Nanobody variants against SepF

The target was cell division protein SepF from a Thermoplasmatales archaeon.

Target sequence: MINMFGRQKKGYIDLEETGVEKKEEAKMYVRIAEVHKYEDLKELIKHVYEGNMLVMDISPVSADSIEVERIINEMKRVASDVNGDIVGIDRNRFMITPAGVKVDRRKLKTY

Starting nanobody, numbered sequentially like the target: EVQLVESGGGVVQPGGSLRLSCVASRIDIGLLDIAWYRQTPGNQRDWLATISILGNTTYADSVKGRFTVSRDNAKNTVYLQMNSLRPEDTALYYCRDDFFDYWGQGTLVTVSS

Predicted structure:
Amino acid sequence: MINMFGRQKKGYIDLEETGVEKKEEAKMYVRIAEVHKYEDLKELIKHVYEGNMLVMDISPVSADSIEVERIINEMKRVASDVNGDIVGIDRNRFMITPAGVKVDRRKLKTY
Amino acid sequence: EVQLVESGGGVVQPGGSLRLSCVASRIDIGLLDIAWYRQTPGNQRDWLATISILGNTTYADSVKGRFTVSRDNAKNTVYLQMNSLRPEDTALYYCRDDFFDYWGQGTLVTVSS
Repeated sequence: MINMFGRQKKGYIDLEETGVEKKEEAKMYVRIAEVHKYEDLKELIKHVYEGNMLVMDISPVSADSIEVERIINEMKRVASDVNGDIVGIDRNRFMITPAGVKVDRRKLKTY
Repeated sequence: EVQLVESGGGVVQPGGSLRLSCVASRIDIGLLDIAWYRQTPGNQRDWLATISILGNTTYADSVKGRFTVSRDNAKNTVYLQMNSLRPEDTALYYCRDDFFDYWGQGTLVTVSS
């Protein structure tokens, strides 16, 4: 058992060091979605729980203030549940961040 | 179309208190991060405090402990409560969402001894 010495679990057989690394997946994705109705959220929230950022465009439903309120309140719950964040990027677009990602509202000084 | 209008400025003695209001029109203030800034003549606008969509507040060190941000969604208003005011707090005060490219007229606060 040559691989038992450094104590990596897989040791020698795992050739992950080179040729295959060029195809690595991103550590995190920013998912982008249009939201047409509250029920669309069922599929979208899975991406946040998986550790991705989500940008929601609510313009298709923006005229229905009751539906918008339902949508945003649900996403506030999701953001809180994963200890992430939610911020409006503009009038119709919201960004939700997953566990471990926060929007820092302290303004950075530009010296 | 979306506007945030500051009000509540005035003249107050050192050590006094004042509450500023930031009233939103044509948008639910609960959908916005609202930040407060102030500016003296010839200087850049200084960030003071922010209340997030989630209701979390953050403060610049210069005002922490003296200023408090709060939100009343029923009145579509964010407040800045300023206590223990000092002459160096004299400035024009603004509210905004930093993702909107908009600055209002501001509301003037004068702390004079």

All structures here were modeled, so every effect on binding is a prediction rather than a measurement.

The first variant changed the nanobody's leucine 31 to tyrosine, aspartate 33 to glutamine and leucine 54 to valine, and was a much poorer predicted binder. It had no reliable pose. Originally, Leu31 in CDR1 lay against target Ile72 and Phe94, Asp33 formed a salt bridge with target Arg105, and Leu54 in CDR2 touched target Lys76 and Ile86. Losing the charge pair or reshaping either leucine could have been responsible.

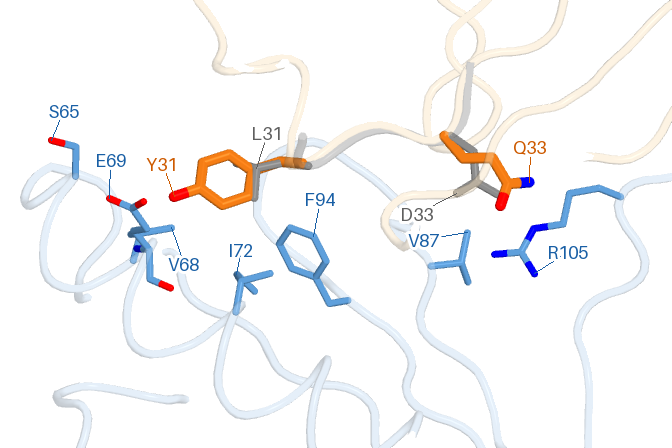
Leucine 31 to tyrosine and aspartate 33 to glutamine on the earlier pose near target Ile72, Phe94 and Arg105, with old side chains gray, new ones orange and target residues blue. Throughout, dashed lines are the polar contacts of just the one model drawn; the discussion ignores those that don't recur across predictions.

Changing arginine 26 to glutamine, leucine 54 to alanine and aspartate 97 to histidine gave a large predicted loss. The complex could not be modeled confidently. Arg26 and Asp97 had only grazed target Arg91 and Gly88, respectively, so the clearest suspect was alanine, too short to fill the space of Leu54.

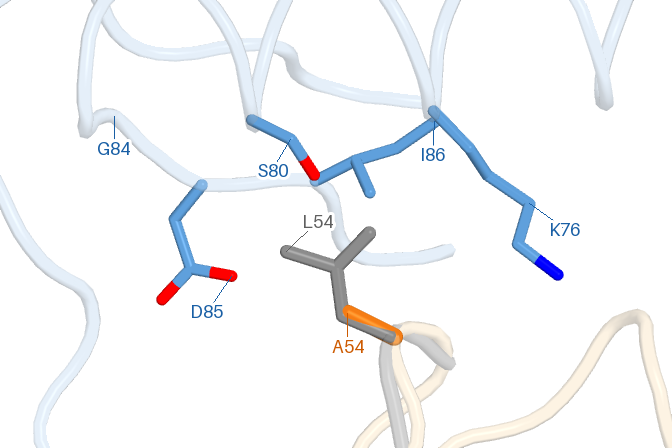
Leucine 54 to alanine on the earlier pose, near target Lys76 and Ile86.

With leucine 31 to phenylalanine, aspartate 33 to asparagine and aspartate 98 to methionine, predicted binding was greatly reduced. No dependable pose emerged. Asp98 in CDR3 had paired with target Lys107, as Asp33 had with target Arg105, so the variant probably suffered from removing two acids opposite a basic loop.

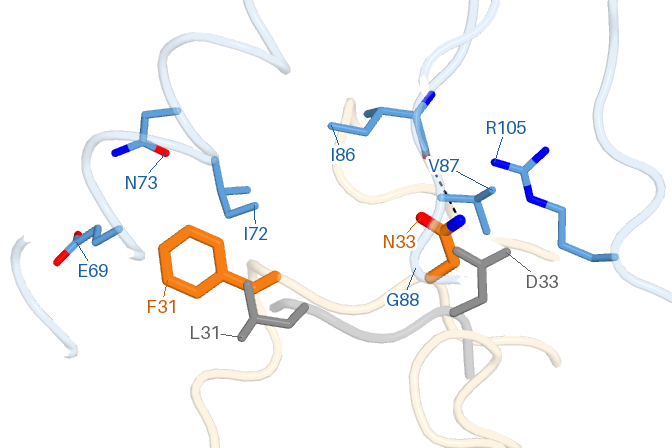
Leucine 31 to phenylalanine and aspartate 33 to asparagine, near target Ile72 and Arg105.

The combination of aspartate 28 to isoleucine, leucine 54 to serine and threonine 58 to lysine was predicted to be strongly deleterious. Its placement was uncertain. Asp28 had made no consistent contact, but serine gave up the hydrophobic bulk of Leu54, and lysine put a positive charge where Thr58 had brushed target Arg105 and Arg106. Either could have hurt.

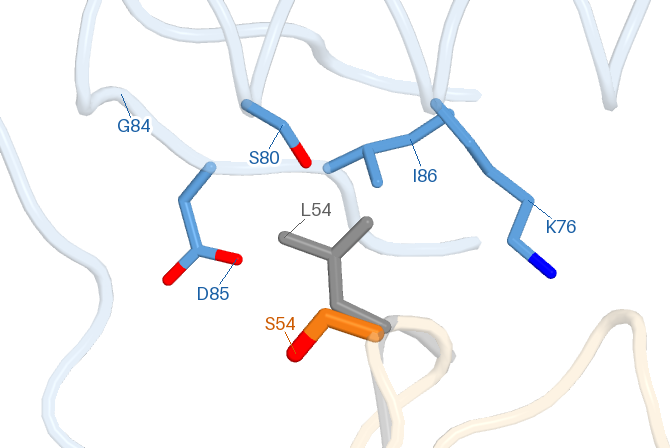
Leucine 54 to serine on the earlier pose, near target Lys76 and Ile86.

Threonine 57 to alanine, threonine 58 to glutamine and phenylalanine 99 to glutamine produced a better predicted binder, which replaced the starting design as the current lead. Position 57 stayed off the interface. Gln58 reached further than threonine, lying along target Asp104 to Arg106 and hydrogen bonding to Asp104 and the Arg105 backbone. Phe99 had rested on target Val87 and Ile89, whereas Gln99 followed the strand from Gly88 to Asp90 and hydrogen bonded to the Gly88 backbone.

The two amides plausibly suited this exposed backbone, though neither was tested alone. Elsewhere, nanobody Leu31 left target Phe94, Tyr59 lost a backbone hydrogen bond to target Arg106, and Lys64 no longer sat near that like-charged arginine.

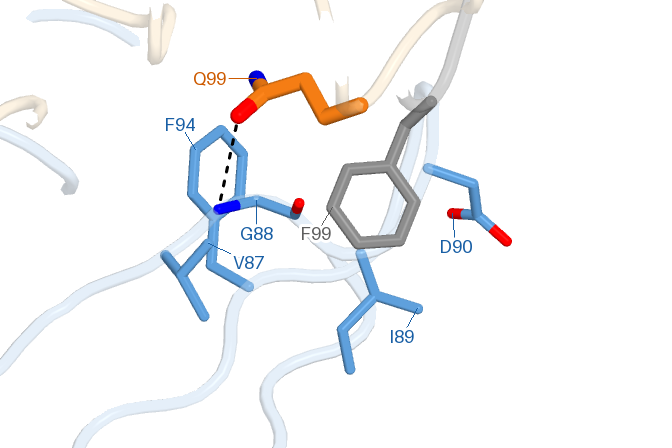
Phenylalanine 99 to glutamine, with the old binder laid onto the new pose, beside target Val87 to Asp90.

A large predicted loss followed aspartate 98 to glutamate, glutamine 99 to leucine and phenylalanine 100 to tryptophan. Glu98 kept the salt bridge to target Lys107, and Trp100 touched target Arg91 as phenylalanine had. Leu99 covered the same strand as glutamine but lacked its hydrogen bond, a possible cause. Framework Trp47 also lost contact with target Lys107.

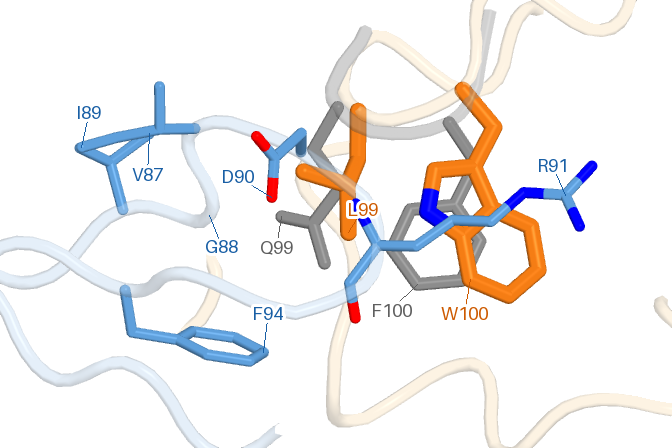
Glutamine 99 to leucine and phenylalanine 100 to tryptophan, near target Gly88 to Arg91.

Predicted binding was also sharply reduced by aspartate 28 to tyrosine, aspartate 98 to glutamate and glutamine 99 to phenylalanine. No pose was convincing. Removing the charge of Asp28, now near target Glu69, did not rescue the variant. The missing Gln99 amide or the longer acid opposite target Lys107 may have mattered more.

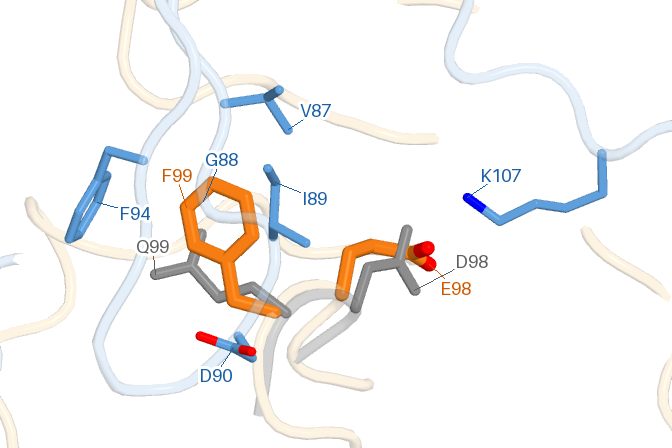
Glutamine 99 to phenylalanine and aspartate 98 to glutamate on the earlier pose, near target Gly88 and Lys107.

The variant with threonine 50 to aspartate, serine 52 to alanine and phenylalanine 100 to leucine was a far poorer predicted binder. Thr50 and Ser52 in CDR2 had both rested against target Arg105, but their replacements hardly reached it, and the new acid formed no salt bridge. Leu100 only skimmed target Asp90 and Arg91. Nanobody Gln58 also lost target Asp104, and Trp47 lost target Lys107, suggesting a looser hold on the whole loop.

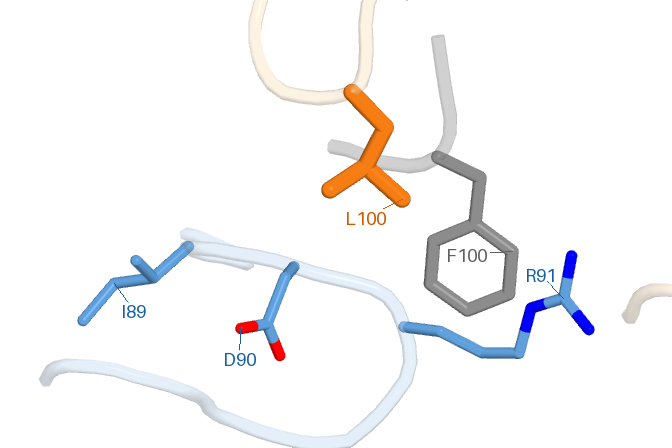
Phenylalanine 100 to leucine, near target Asp90 and Arg91.

Phenylalanine 100 to asparagine with tyrosine 102 to asparagine gave a predicted gain, and this became the current lead. Asn100 made less contact with target Arg91 than phenylalanine had, and position 102 had no lasting contact before or after. Neighboring Gln99 gave up its hydrogen bond to target Gly88 and gained contact with target Phe94. These contacts did not clearly explain the gain.

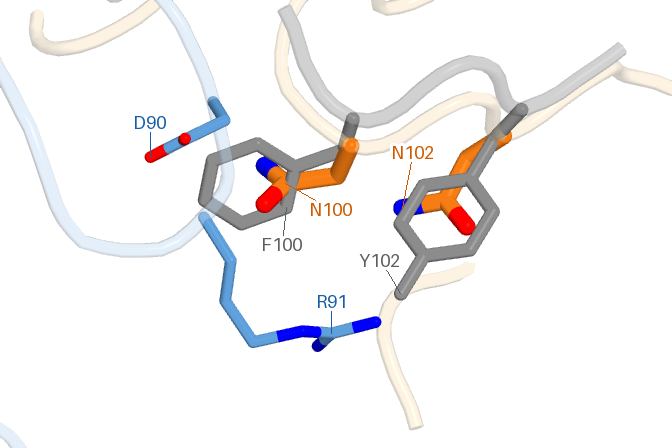
Phenylalanine 100 to asparagine and tyrosine 102 to asparagine, with target Asp90 and Arg91.

Leucine 54 to valine together with aspartate 98 to asparagine was predicted to be highly deleterious. Leu54 had spanned target Lys76, Asp85 and Ile86, but the shorter valine reached only Lys76, and nanobody Ile53 also lost target Ile86. Neutral Asn98 lost the salt bridge to target Lys107. These losses apparently outweighed new contacts from Ser52 to target Arg105 and from Asn100 to target Arg91, including a hydrogen bond to the Arg91 backbone.

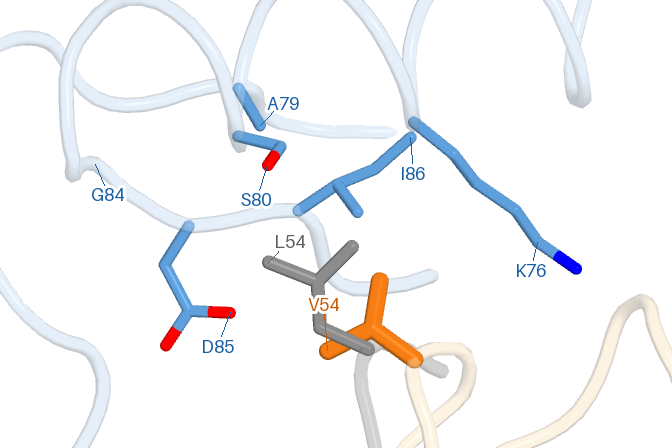
Leucine 54 to valine, near target Lys76, Asp85 and Ile86.

Serine 52 to tyrosine and isoleucine 53 to threonine greatly reduced predicted binding. The pose was unresolved. Ile53 had lain against target Lys76, Ile86, Val87 and Phe94, a largely nonpolar surface that threonine would probably cover less well. Tyrosine may also have been too bulky where Ser52 had just reached target Arg105.

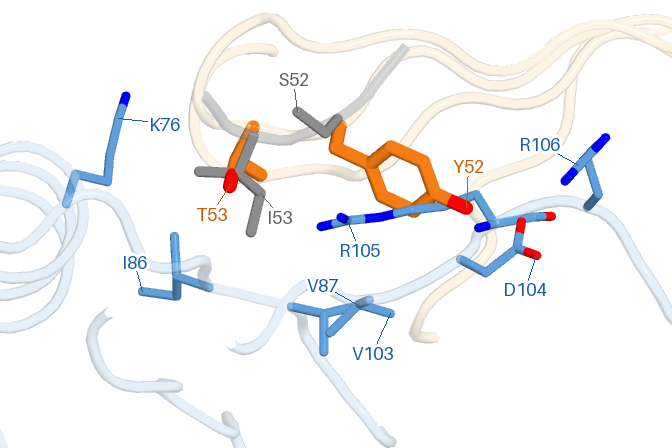
Isoleucine 53 to threonine and serine 52 to tyrosine on the earlier pose, near target Ile86, Val87 and Arg105.

A much poorer predicted binder resulted from aspartate 33 to leucine, glutamine 58 to arginine and glutamine 99 to valine. It could not be placed reliably. Leucine removed the acid paired with target Arg105, while arginine added a like charge beside it. Valine could not supply the side-chain hydrogen bonding of Gln99, which in the current lead bonded to the backbone of target Asp90.

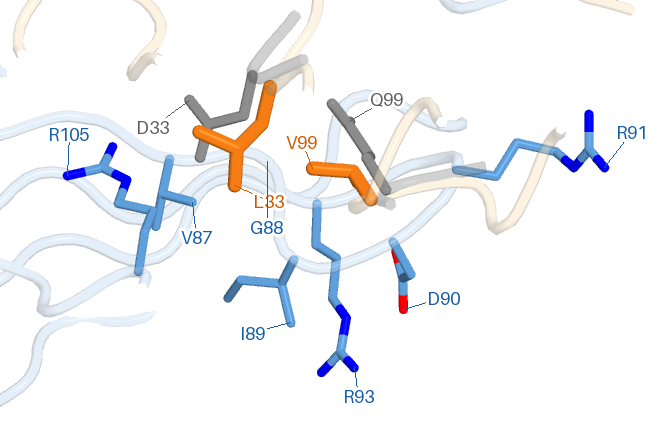
Glutamine 99 to valine and aspartate 33 to leucine on the earlier pose, near target Asp90 and Arg105.

For glycine 30 to glutamine, glutamine 58 to arginine and glutamine 99 to tyrosine, the predicted loss was again large. There was no trustworthy pose. Gly30 had hydrogen bonded through its backbone to target Lys76, which glutamine could in principle still do. Replacing both interface amides, at 58 and 99, with larger groups was the likelier problem.

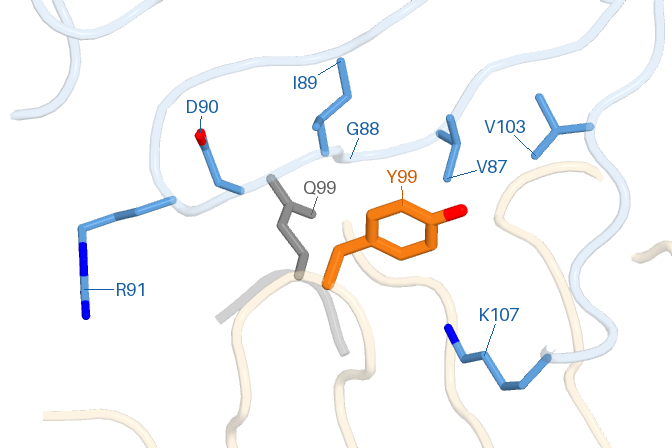
Glutamine 99 to tyrosine on the earlier pose, near target Gly88 to Arg91.

Predicted binding was improved by glycine 30 to serine, glycine 55 to serine and tyrosine 59 to glutamine, making this variant the current lead. Ser30 kept the backbone hydrogen bond to target Lys76, position 55 stayed clear of the target, and Gln59, like tyrosine, only brushed target Arg106. Nanobody Trp47 gained target Arg105, while Ile53 lost target Val87 and Phe94. The contacts left the gain unexplained, although replacing glycines may have stiffened the loops.

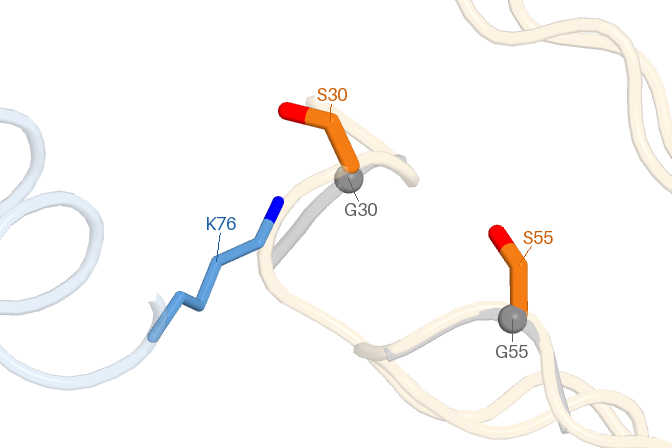
Glycine 30 to serine and glycine 55 to serine, with target Lys76.

Aspartate 28 to isoleucine, leucine 31 to asparagine and glutamine 99 to glutamate were together predicted to be strongly deleterious. The model gave no firm pose. Isoleucine removed a like charge near target Glu69, but glutamate introduced one by target Asp90 and lacked the amide's hydrogen bond donor. Asparagine probably also suited the helix less well than Leu31, which had rested on target Glu69 and Ile72.

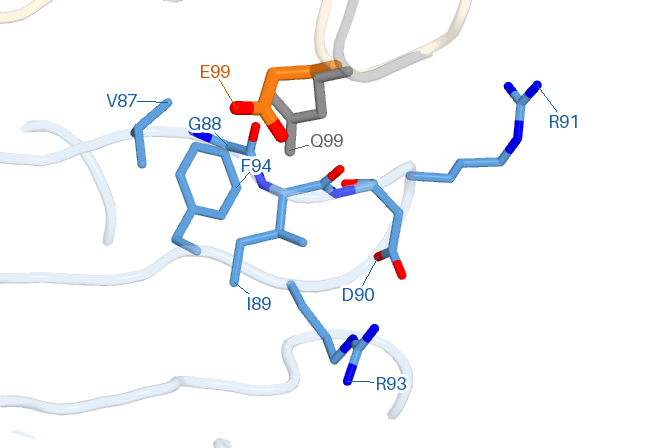
Glutamine 99 to glutamate on the earlier pose, near target Gly88, Asp90 and Phe94.

With glutamine 58 to proline and aspartate 98 to leucine, predicted binding was far weaker. The binding mode was uncertain. Proline could not reproduce the hydrogen bonds from Gln58 to target Asp104 and Arg105, and leucine could not pair with target Lys107, so two polar anchors on one loop were presumably lost.

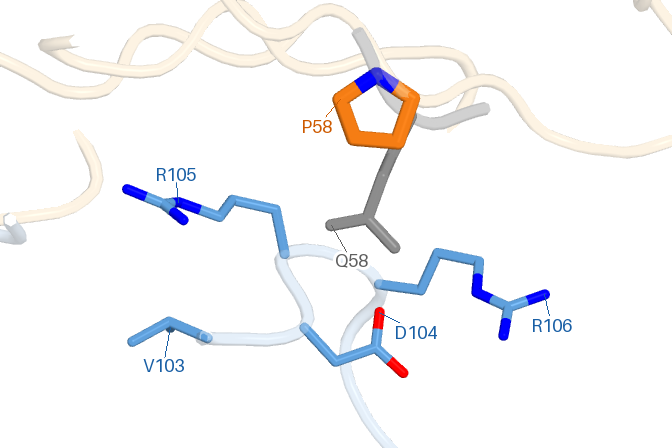
Glutamine 58 to proline, near target Asp104, Arg105 and Arg106.

Leucine 54 to tyrosine plus asparagine 100 to tyrosine brought a large predicted loss. No confident complex was obtained. A ring may have fitted poorly where Leu54 met target Lys76, Asp85 and Ile86. Asn100 had scarcely touched target Arg91, so its contacts said little about the second tyrosine.

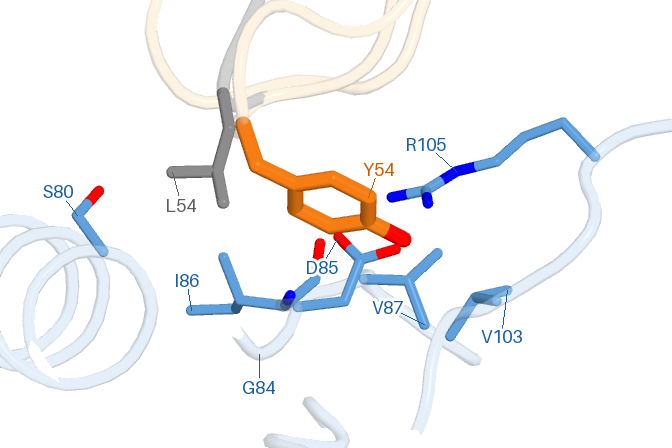
Leucine 54 to tyrosine on the earlier pose, near target Asp85 and Ile86.

Changing isoleucine 53 to asparagine, leucine 54 to methionine and asparagine 100 to glycine made a much poorer predicted binder. It too lacked a reliable pose. Ile53 and Leu54 had jointly covered target Lys76 and Ile86, and a polar residue beside a flexible one may have weakened that patch. Glycine removed only a slight contact with target Arg91.

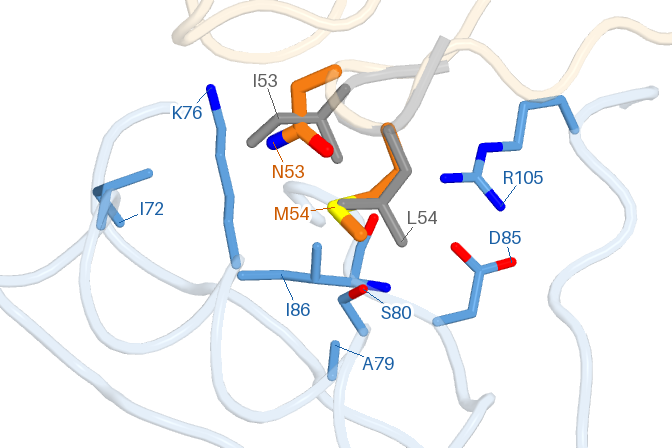
Leucine 54 to methionine and isoleucine 53 to asparagine, near target Lys76 and Ile86.

The best design overall was the current lead, which carried Ser30, Ser55, Ala57, Gln58, Gln59, Gln99, Asn100 and Asn102. It was a far better predicted binder than the starting nanobody, and its interface was modeled with confidence.

Final sequence: EVQLVESGGGVVQPGGSLRLSCVASRIDISLLDIAWYRQTPGNQRDWLATISILSNAQQADSVKGRFTVSRDNAKNTVYLQMNSLRPEDTALYYCRDDQNDNWGQGTLVTVSS

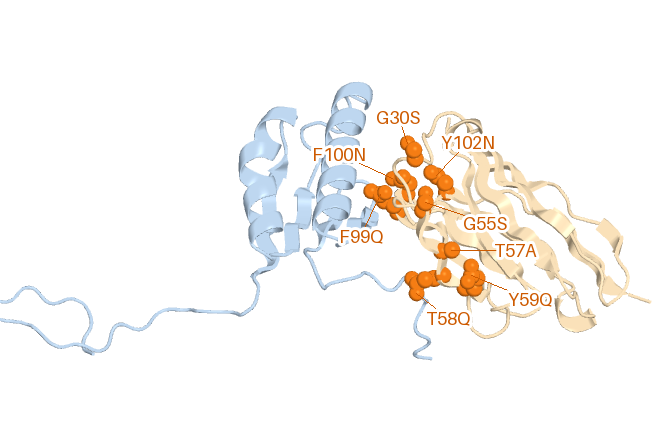
The final complex, with the target pale blue, the nanobody pale orange and side chains that differ from the start as orange spheres.

The predictions favored a nanobody that met the target's basic loop with acids: Asp33 for Arg105, Asp61 for Arg106 and Asp98 for Lys107, with nanobody Trp47 and Thr50 lying against the same loop. They favored glutamine at 58, hydrogen bonding to target Asp104 and the Arg105 backbone, and at 99, bonding to the backbone of the target strand around Asp90. Branched aliphatic side chains completed the interface, with Leu31 against target Ile72, and Ile53 and Leu54 against target Lys76 and Ile86. The backbone of Ser30 also held target Lys76.

Because substitutions always came in groups, no single one was isolated. The predicted patterns nevertheless argued against neutralizing nanobody Asp33 or Asp98, putting a positive charge or proline at 58, placing nonpolar, aromatic or acidic residues at 99, making position 53 polar, or replacing Leu31 or Leu54, whether with smaller or larger side chains.